Client: The target is dihydroneopterin triphosphate diphosphatase, from Pseudomonadota.

Target sequence: MLKRPVSVLVVIITETGDAAIMQRADDDQFWQSVTGSVESGEDIESAAIRELAEETGLTPKMGRWINMNHSVCYTIRPQWRHRYPSGVVTNTEHWFALVLPKTVPLKLAPLEHLDYRWLTASQAQSQCSSASNAKAIQRLLDSM

Starting nanobody, numbered sequentially along the chain: EVQLVESGGGLVQAGGSLRLSCVASGITLDDYAMAWYRQPPGNERDWVATIIDDFIGYADSVKGRFTVSRDNAKNTLYLQMNSLEPEDTATYYCWDILRKIWGQGTLVTVSS

Consultant: All the structures and binding effects here are computed predictions, not laboratory measurements.

Client: What happens with I52W/A59H, in the binder's CDR2 loop?

Consultant: That design ranks far worse than the start. Binder I52 originally rests against target I49 and T59, while binder A59 only grazes target G41. With both mutated, the model cannot place the nanobody reliably. Tryptophan may be too bulky here, but its effect can't be separated from the histidine's.

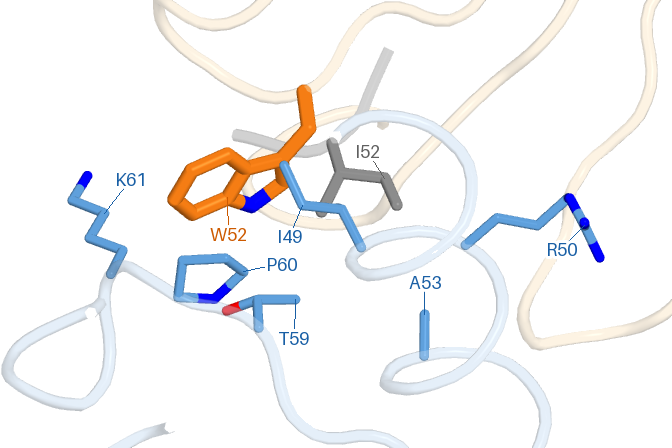
Binder mutation I52W, with the old side chain gray, the new one orange and target residues, including I49 and T59, blue. These views use one predicted model apiece and draw its polar contacts as dashes; some don't hold up in repeat predictions, and the text doesn't count them.

Client: And I52T alone?

Consultant: It is predicted to weaken binding greatly, and no dependable complex emerges. Threonine branches like isoleucine but is smaller and polar, which suggests that the patch at target I49 and T59 needs more hydrocarbon against it.

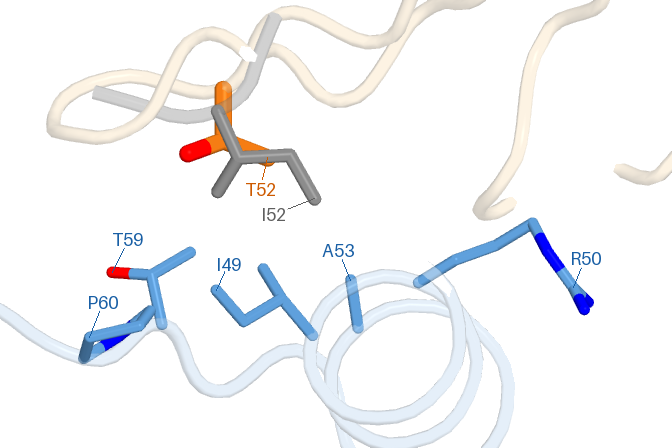
Binder I52T beside target I49, A53 and T59.

Client: What about I52Q/D53S, both in CDR2?

Consultant: By the model, this is much less likely to bind. In the starting design, binder D53 hydrogen-bonds to target T59 and forms a salt bridge with target K61. The variant has no clear placement, plausibly because it gives up both that charge and the hydrophobic side chain next door.

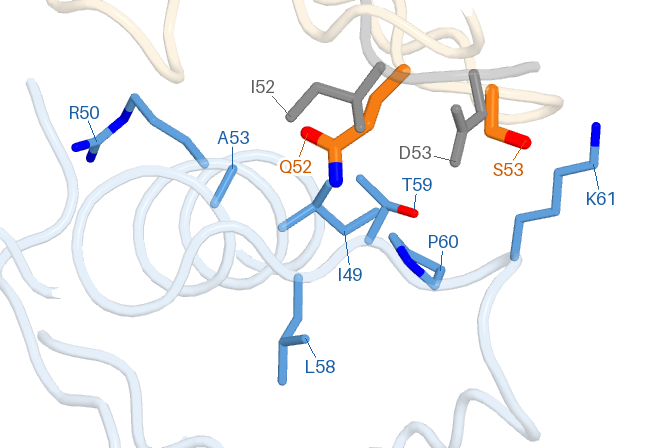
Binder I52Q/D53S with target I49, T59 and K61.

Client: How does D53Q do by itself?

Consultant: It ranks worse. Glutamine keeps the hydrogen bond to target T59 and still lies against target K61, but a neutral amide cannot form the salt bridge. The negative charge therefore seems to contribute.

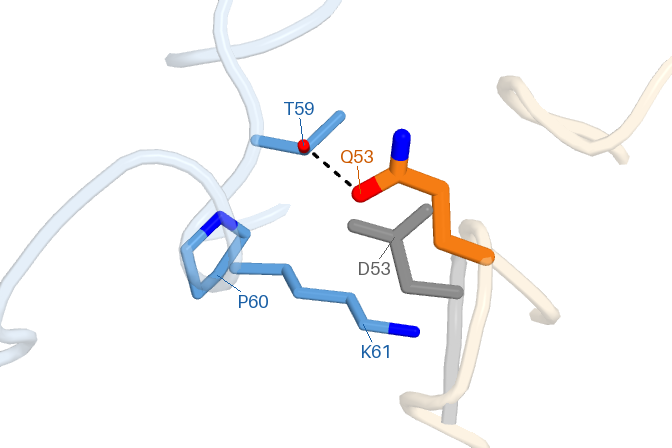
Binder D53Q near target T59, P60 and K61.

Client: Further along CDR2, what does F55T do?

Consultant: The design is expected to be a weaker binder. Binder F55 covers S46 and I49 on a target helix, whereas threonine reaches only S46. Losing the ring's hydrophobic contact with I49 is the likely cost.

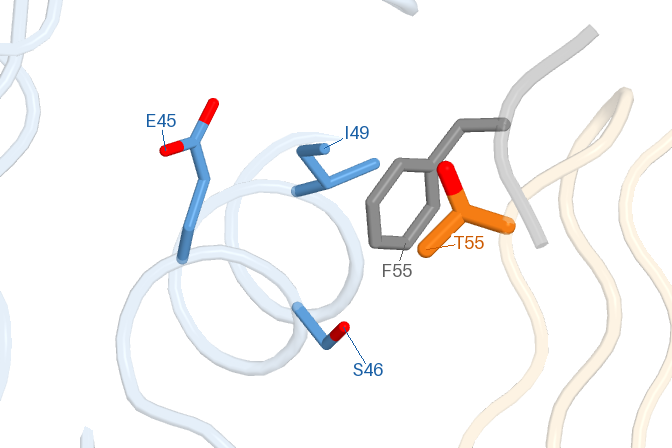
Binder F55T with target E45, S46 and I49.

Client: And D53Y/I97E, spanning CDR2 and CDR3?

Consultant: Predicted binding is far worse, so the start remains the best design so far. Binder I97 normally sits against target A53 and E54, but this variant finds no convincing arrangement. A glutamate there might repel E54, and tyrosine at binder position 53 cannot make the salt bridge to target K61. Either could be responsible.

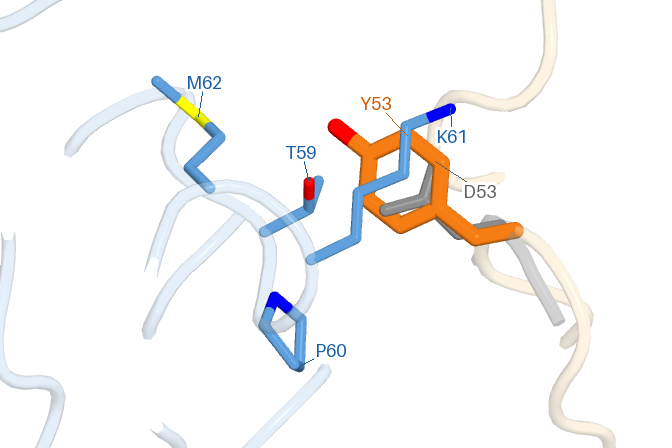
Binder D53Y, laid onto the earlier design's pose, near target T59 and K61.

Client: What comes of F55Y/Y58M, in CDR2?

Consultant: This ranks better and becomes the best design so far, so both mutations carry forward. Binder Y55 keeps the ring against target S46 and I49, and adds a hydrogen bond to S46. Binder position 58 stays peripheral: tyrosine brushes target G41 and D43, methionine only D43. The new hydrogen bond is a plausible explanation, though the pair doesn't isolate it.

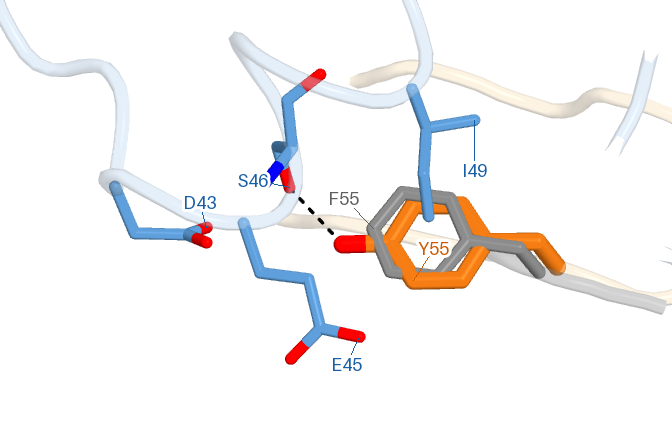
Binder F55Y alongside target S46 and I49.

Client: From there, what about D54V/Y55D in the same loop?

Consultant: It is predicted to bind far worse, and its position on the target becomes uncertain. Aspartate replaces the ring spanning target S46 and I49 with a short, charged group, a poor partner for isoleucine. Binder D54, which lightly touched target K61, is also gone and may share the blame.

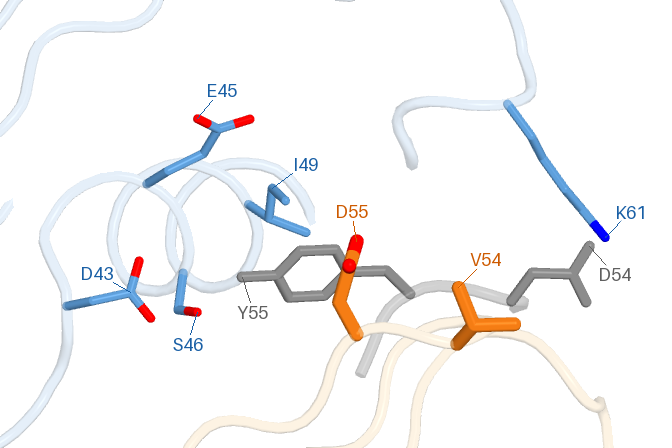
Binder D54V/Y55D with target S46, I49 and K61.

Client: How does D53G/M58Y fare?

Consultant: It ranks far below the best design so far. Glycine loses the hydrogen bond to target T59 and scarcely reaches target K61, while the restored binder Y58 makes no lasting contact. Elsewhere, binder W47 gains target D43, but binder Y37 loses target E39 and binder I97 loses target A53. Removing a CDR2 anchor may shift the wider interface.

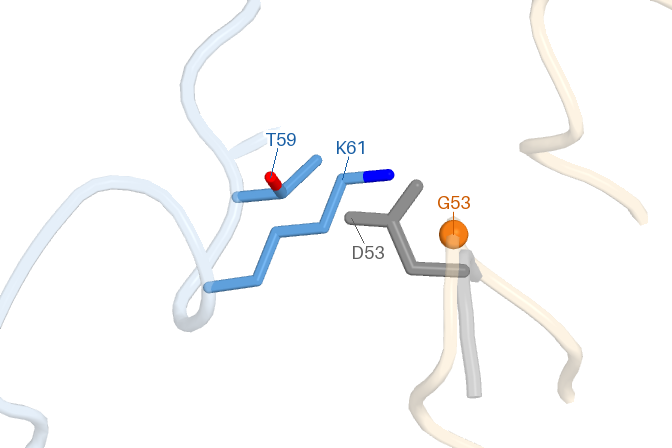
Binder D53G near target T59 and K61.

Client: And D54I alone?

Consultant: The model makes it much less likely to bind. Binder D54 only skims target K61, and isoleucine has no consistent partner, so the contacts don't explain so large a drop. Aspartate might support the loop's shape or offer longer-range attraction to the lysine.

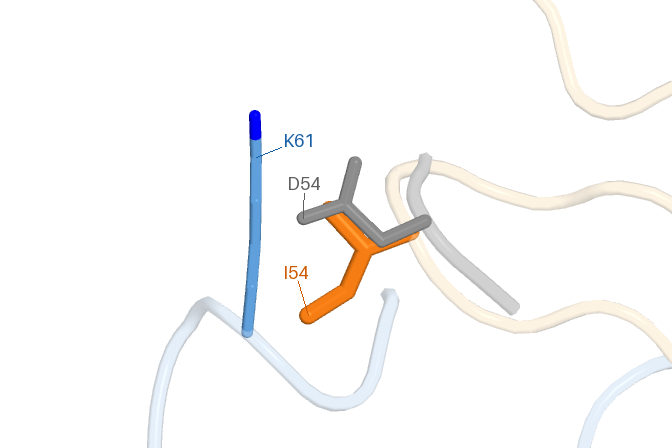
Binder D54I and target K61.

Client: What about Y55H/K100H, in CDR2 and CDR3?

Consultant: Together they are predicted to strengthen binding, and both are kept. Binder H55 does what tyrosine did, hydrogen-bonding to target S46 and lying against target I49. Binder H100 trades lysine's salt bridge with target E54 for a hydrogen bond to that residue's backbone, and its ring fits against target E54 and A109.

Other contacts move too. Binder W47 gains target E39, binder I52 gains target R50, and binder D60 regains a backbone hydrogen bond with target G41. Meanwhile binder Y37 leaves target E39, and binder D46 and W47 lose hydrogen bonds to target S40. The added packing at H100 may help, but neither mutation can take sole credit.

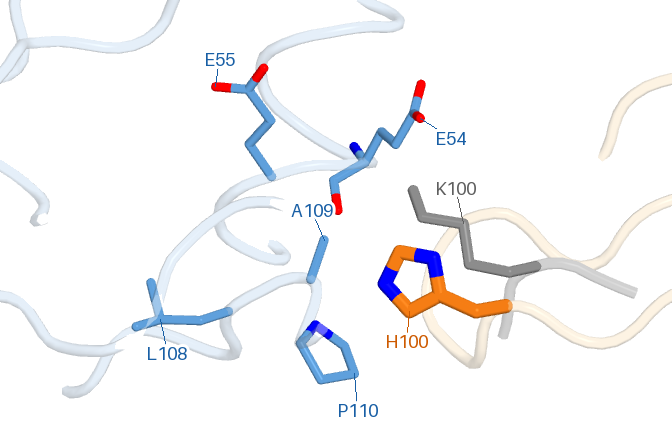
Binder K100H among target E54, A109 and P110.

Client: On that background, what does I52R do?

Consultant: The result is expected to be a far weaker binder. Binder I52 now nestles against target I49, R50 and T59, and with arginine there is no trustworthy placement. A long, positive side chain probably suits neither the hydrophobic I49 nor the positive R50.

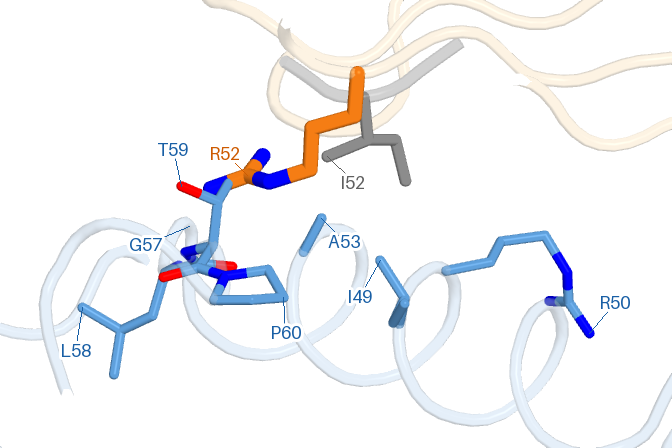
Binder I52R, superimposed on the earlier design's pose, with target I49, R50 and T59.

Client: And G57S/R99H, in CDR2 and CDR3?

Consultant: That design ranks worse. Binder G57 just brushes target S46, and serine adds only a faint touch on target D43. Binder R99 sits near the similarly charged target K107, while histidine has no stable contact. Easing that repulsion might seem helpful, so the contacts leave the outcome unexplained. Perhaps CDR2 needs glycine's backbone freedom.

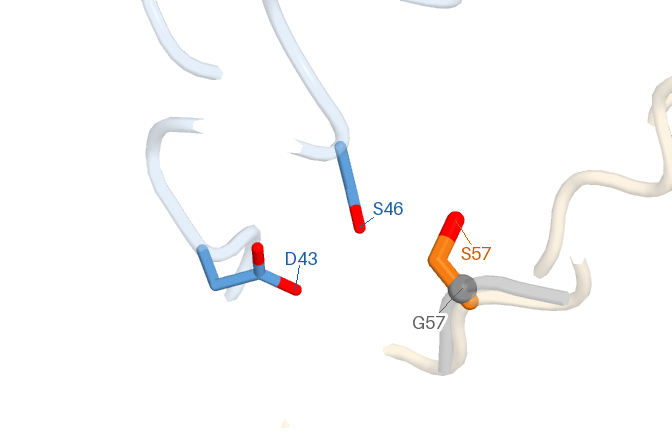
Binder G57S near target D43 and S46.

Client: What happens with I97G/L98F, both in CDR3?

Consultant: They are predicted to weaken binding sharply, leaving no well-defined complex. Binder I97 and L98 together cover target A53, E54 and G57, and the L98 backbone hydrogen-bonds to target K107. Glycine could leave a gap, and phenylalanine could crowd its neighbours.

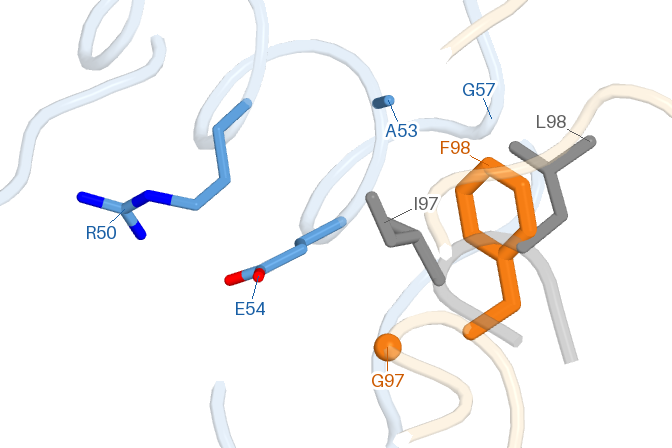
Binder I97G/L98F facing target A53, E54 and G57.

Client: Back in CDR2, how about I52Y/A59N?

Consultant: It ranks far worse. Binder Y52 keeps target I49 and T59, loses R50, and reaches P60 and K61, hydrogen-bonding to the K61 backbone. Binder N59 settles against target G41, which alanine only grazed, and bonds to the backbone of target S40. However, binder D53 loses its hydrogen bond to target T59, and binder D60 its packing with target G41. The new contacts appear to displace more useful ones.

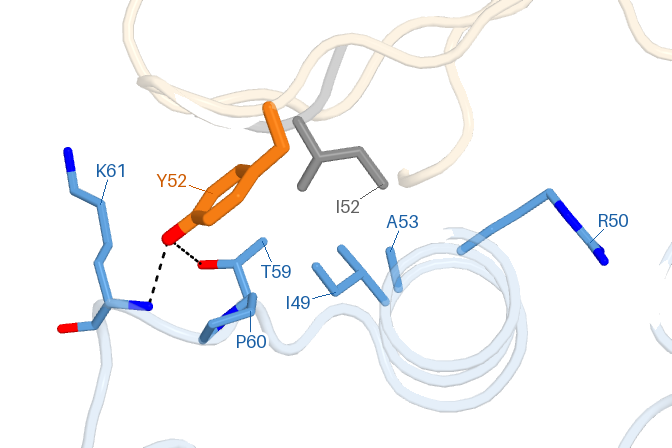
Binder I52Y with target I49, T59, P60 and K61.

Client: What does L98I do in CDR3?

Consultant: It is predicted to bind better, giving a new best design so far. Isoleucine touches target A53 and G57 as leucine did, while the backbone hydrogen bond to target K107 disappears. Those contacts don't account for the gain, though branching nearer the backbone may fit these small residues more snugly.

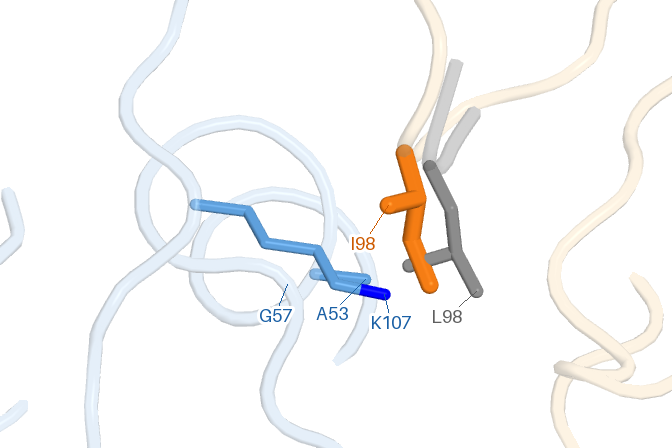
Binder L98I beside target A53, G57 and K107.

Client: And D31Y/I98V, in CDR1 and CDR3?

Consultant: It ranks about the same, and neither mutation is kept. Tyrosine gives up binder D31's salt bridge with target K107 and finds no regular partner. Binder V98 retains target A53 and G57 and also meets K107. A loss and a gain may cancel, or both may matter little.

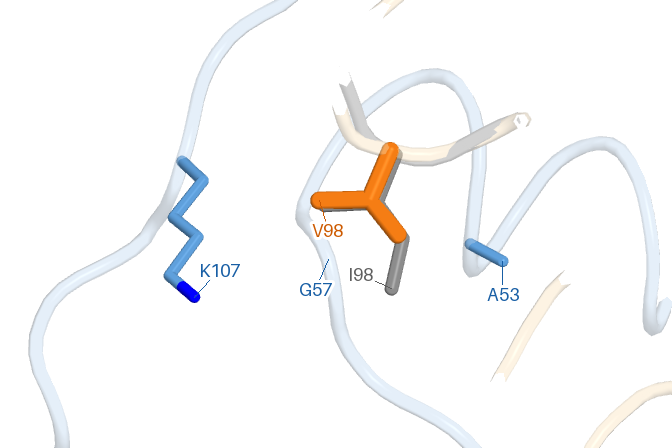
Binder I98V with target A53, G57 and K107.

Client: Which design is best overall?

Consultant: The one carrying F55H/Y58M/L98I/K100H. It ranks far better than the start, and its interface is predicted with confidence.

Its sequence: EVQLVESGGGLVQAGGSLRLSCVASGITLDDYAMAWYRQPPGNERDWVATIIDDHIGMADSVKGRFTVSRDNAKNTLYLQMNSLEPEDTATYYCWDIIRHIWGQGTLVTVSS

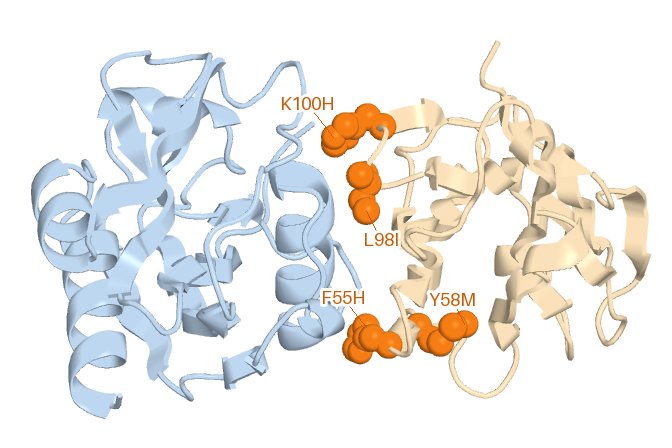
The whole final complex, with the target pale blue, the binder pale orange and side chains that differ from the start as orange spheres.

Client: So what does this target want from a binder?

Consultant: The predictions favor medium-sized, branched hydrophobic side chains along the target helix bearing I49, R50, A53 and E54, supplied by binder I52, I97 and I98. Every design replacing I52 ranks far worse, including those with threonine or arginine alone. At 98, isoleucine is preferred to leucine, and valine appears tolerable.

Around that core, they favor a ring at binder 55 that reaches target I49, perhaps best one that also hydrogen-bonds to target S46. They favor aspartate at binder 53, facing target T59 and K61, and at binder 54, despite its slight contact. Binder H100 seems well suited to target E54 and A109, although it is never tested alone. The nanobody's framework takes part as well, with W47 against target E39, G41 and E42, and D60 bonded to the G41 backbone, but no mutation probes either.

The predictions argue against polar or bulky replacements at binder 52, removing either CDR2 aspartate at 53 or 54, and losing the ring at 55. More tentatively, they disfavor glycine or glutamate at 97, and larger side chains that gain contacts at the expense of established ones.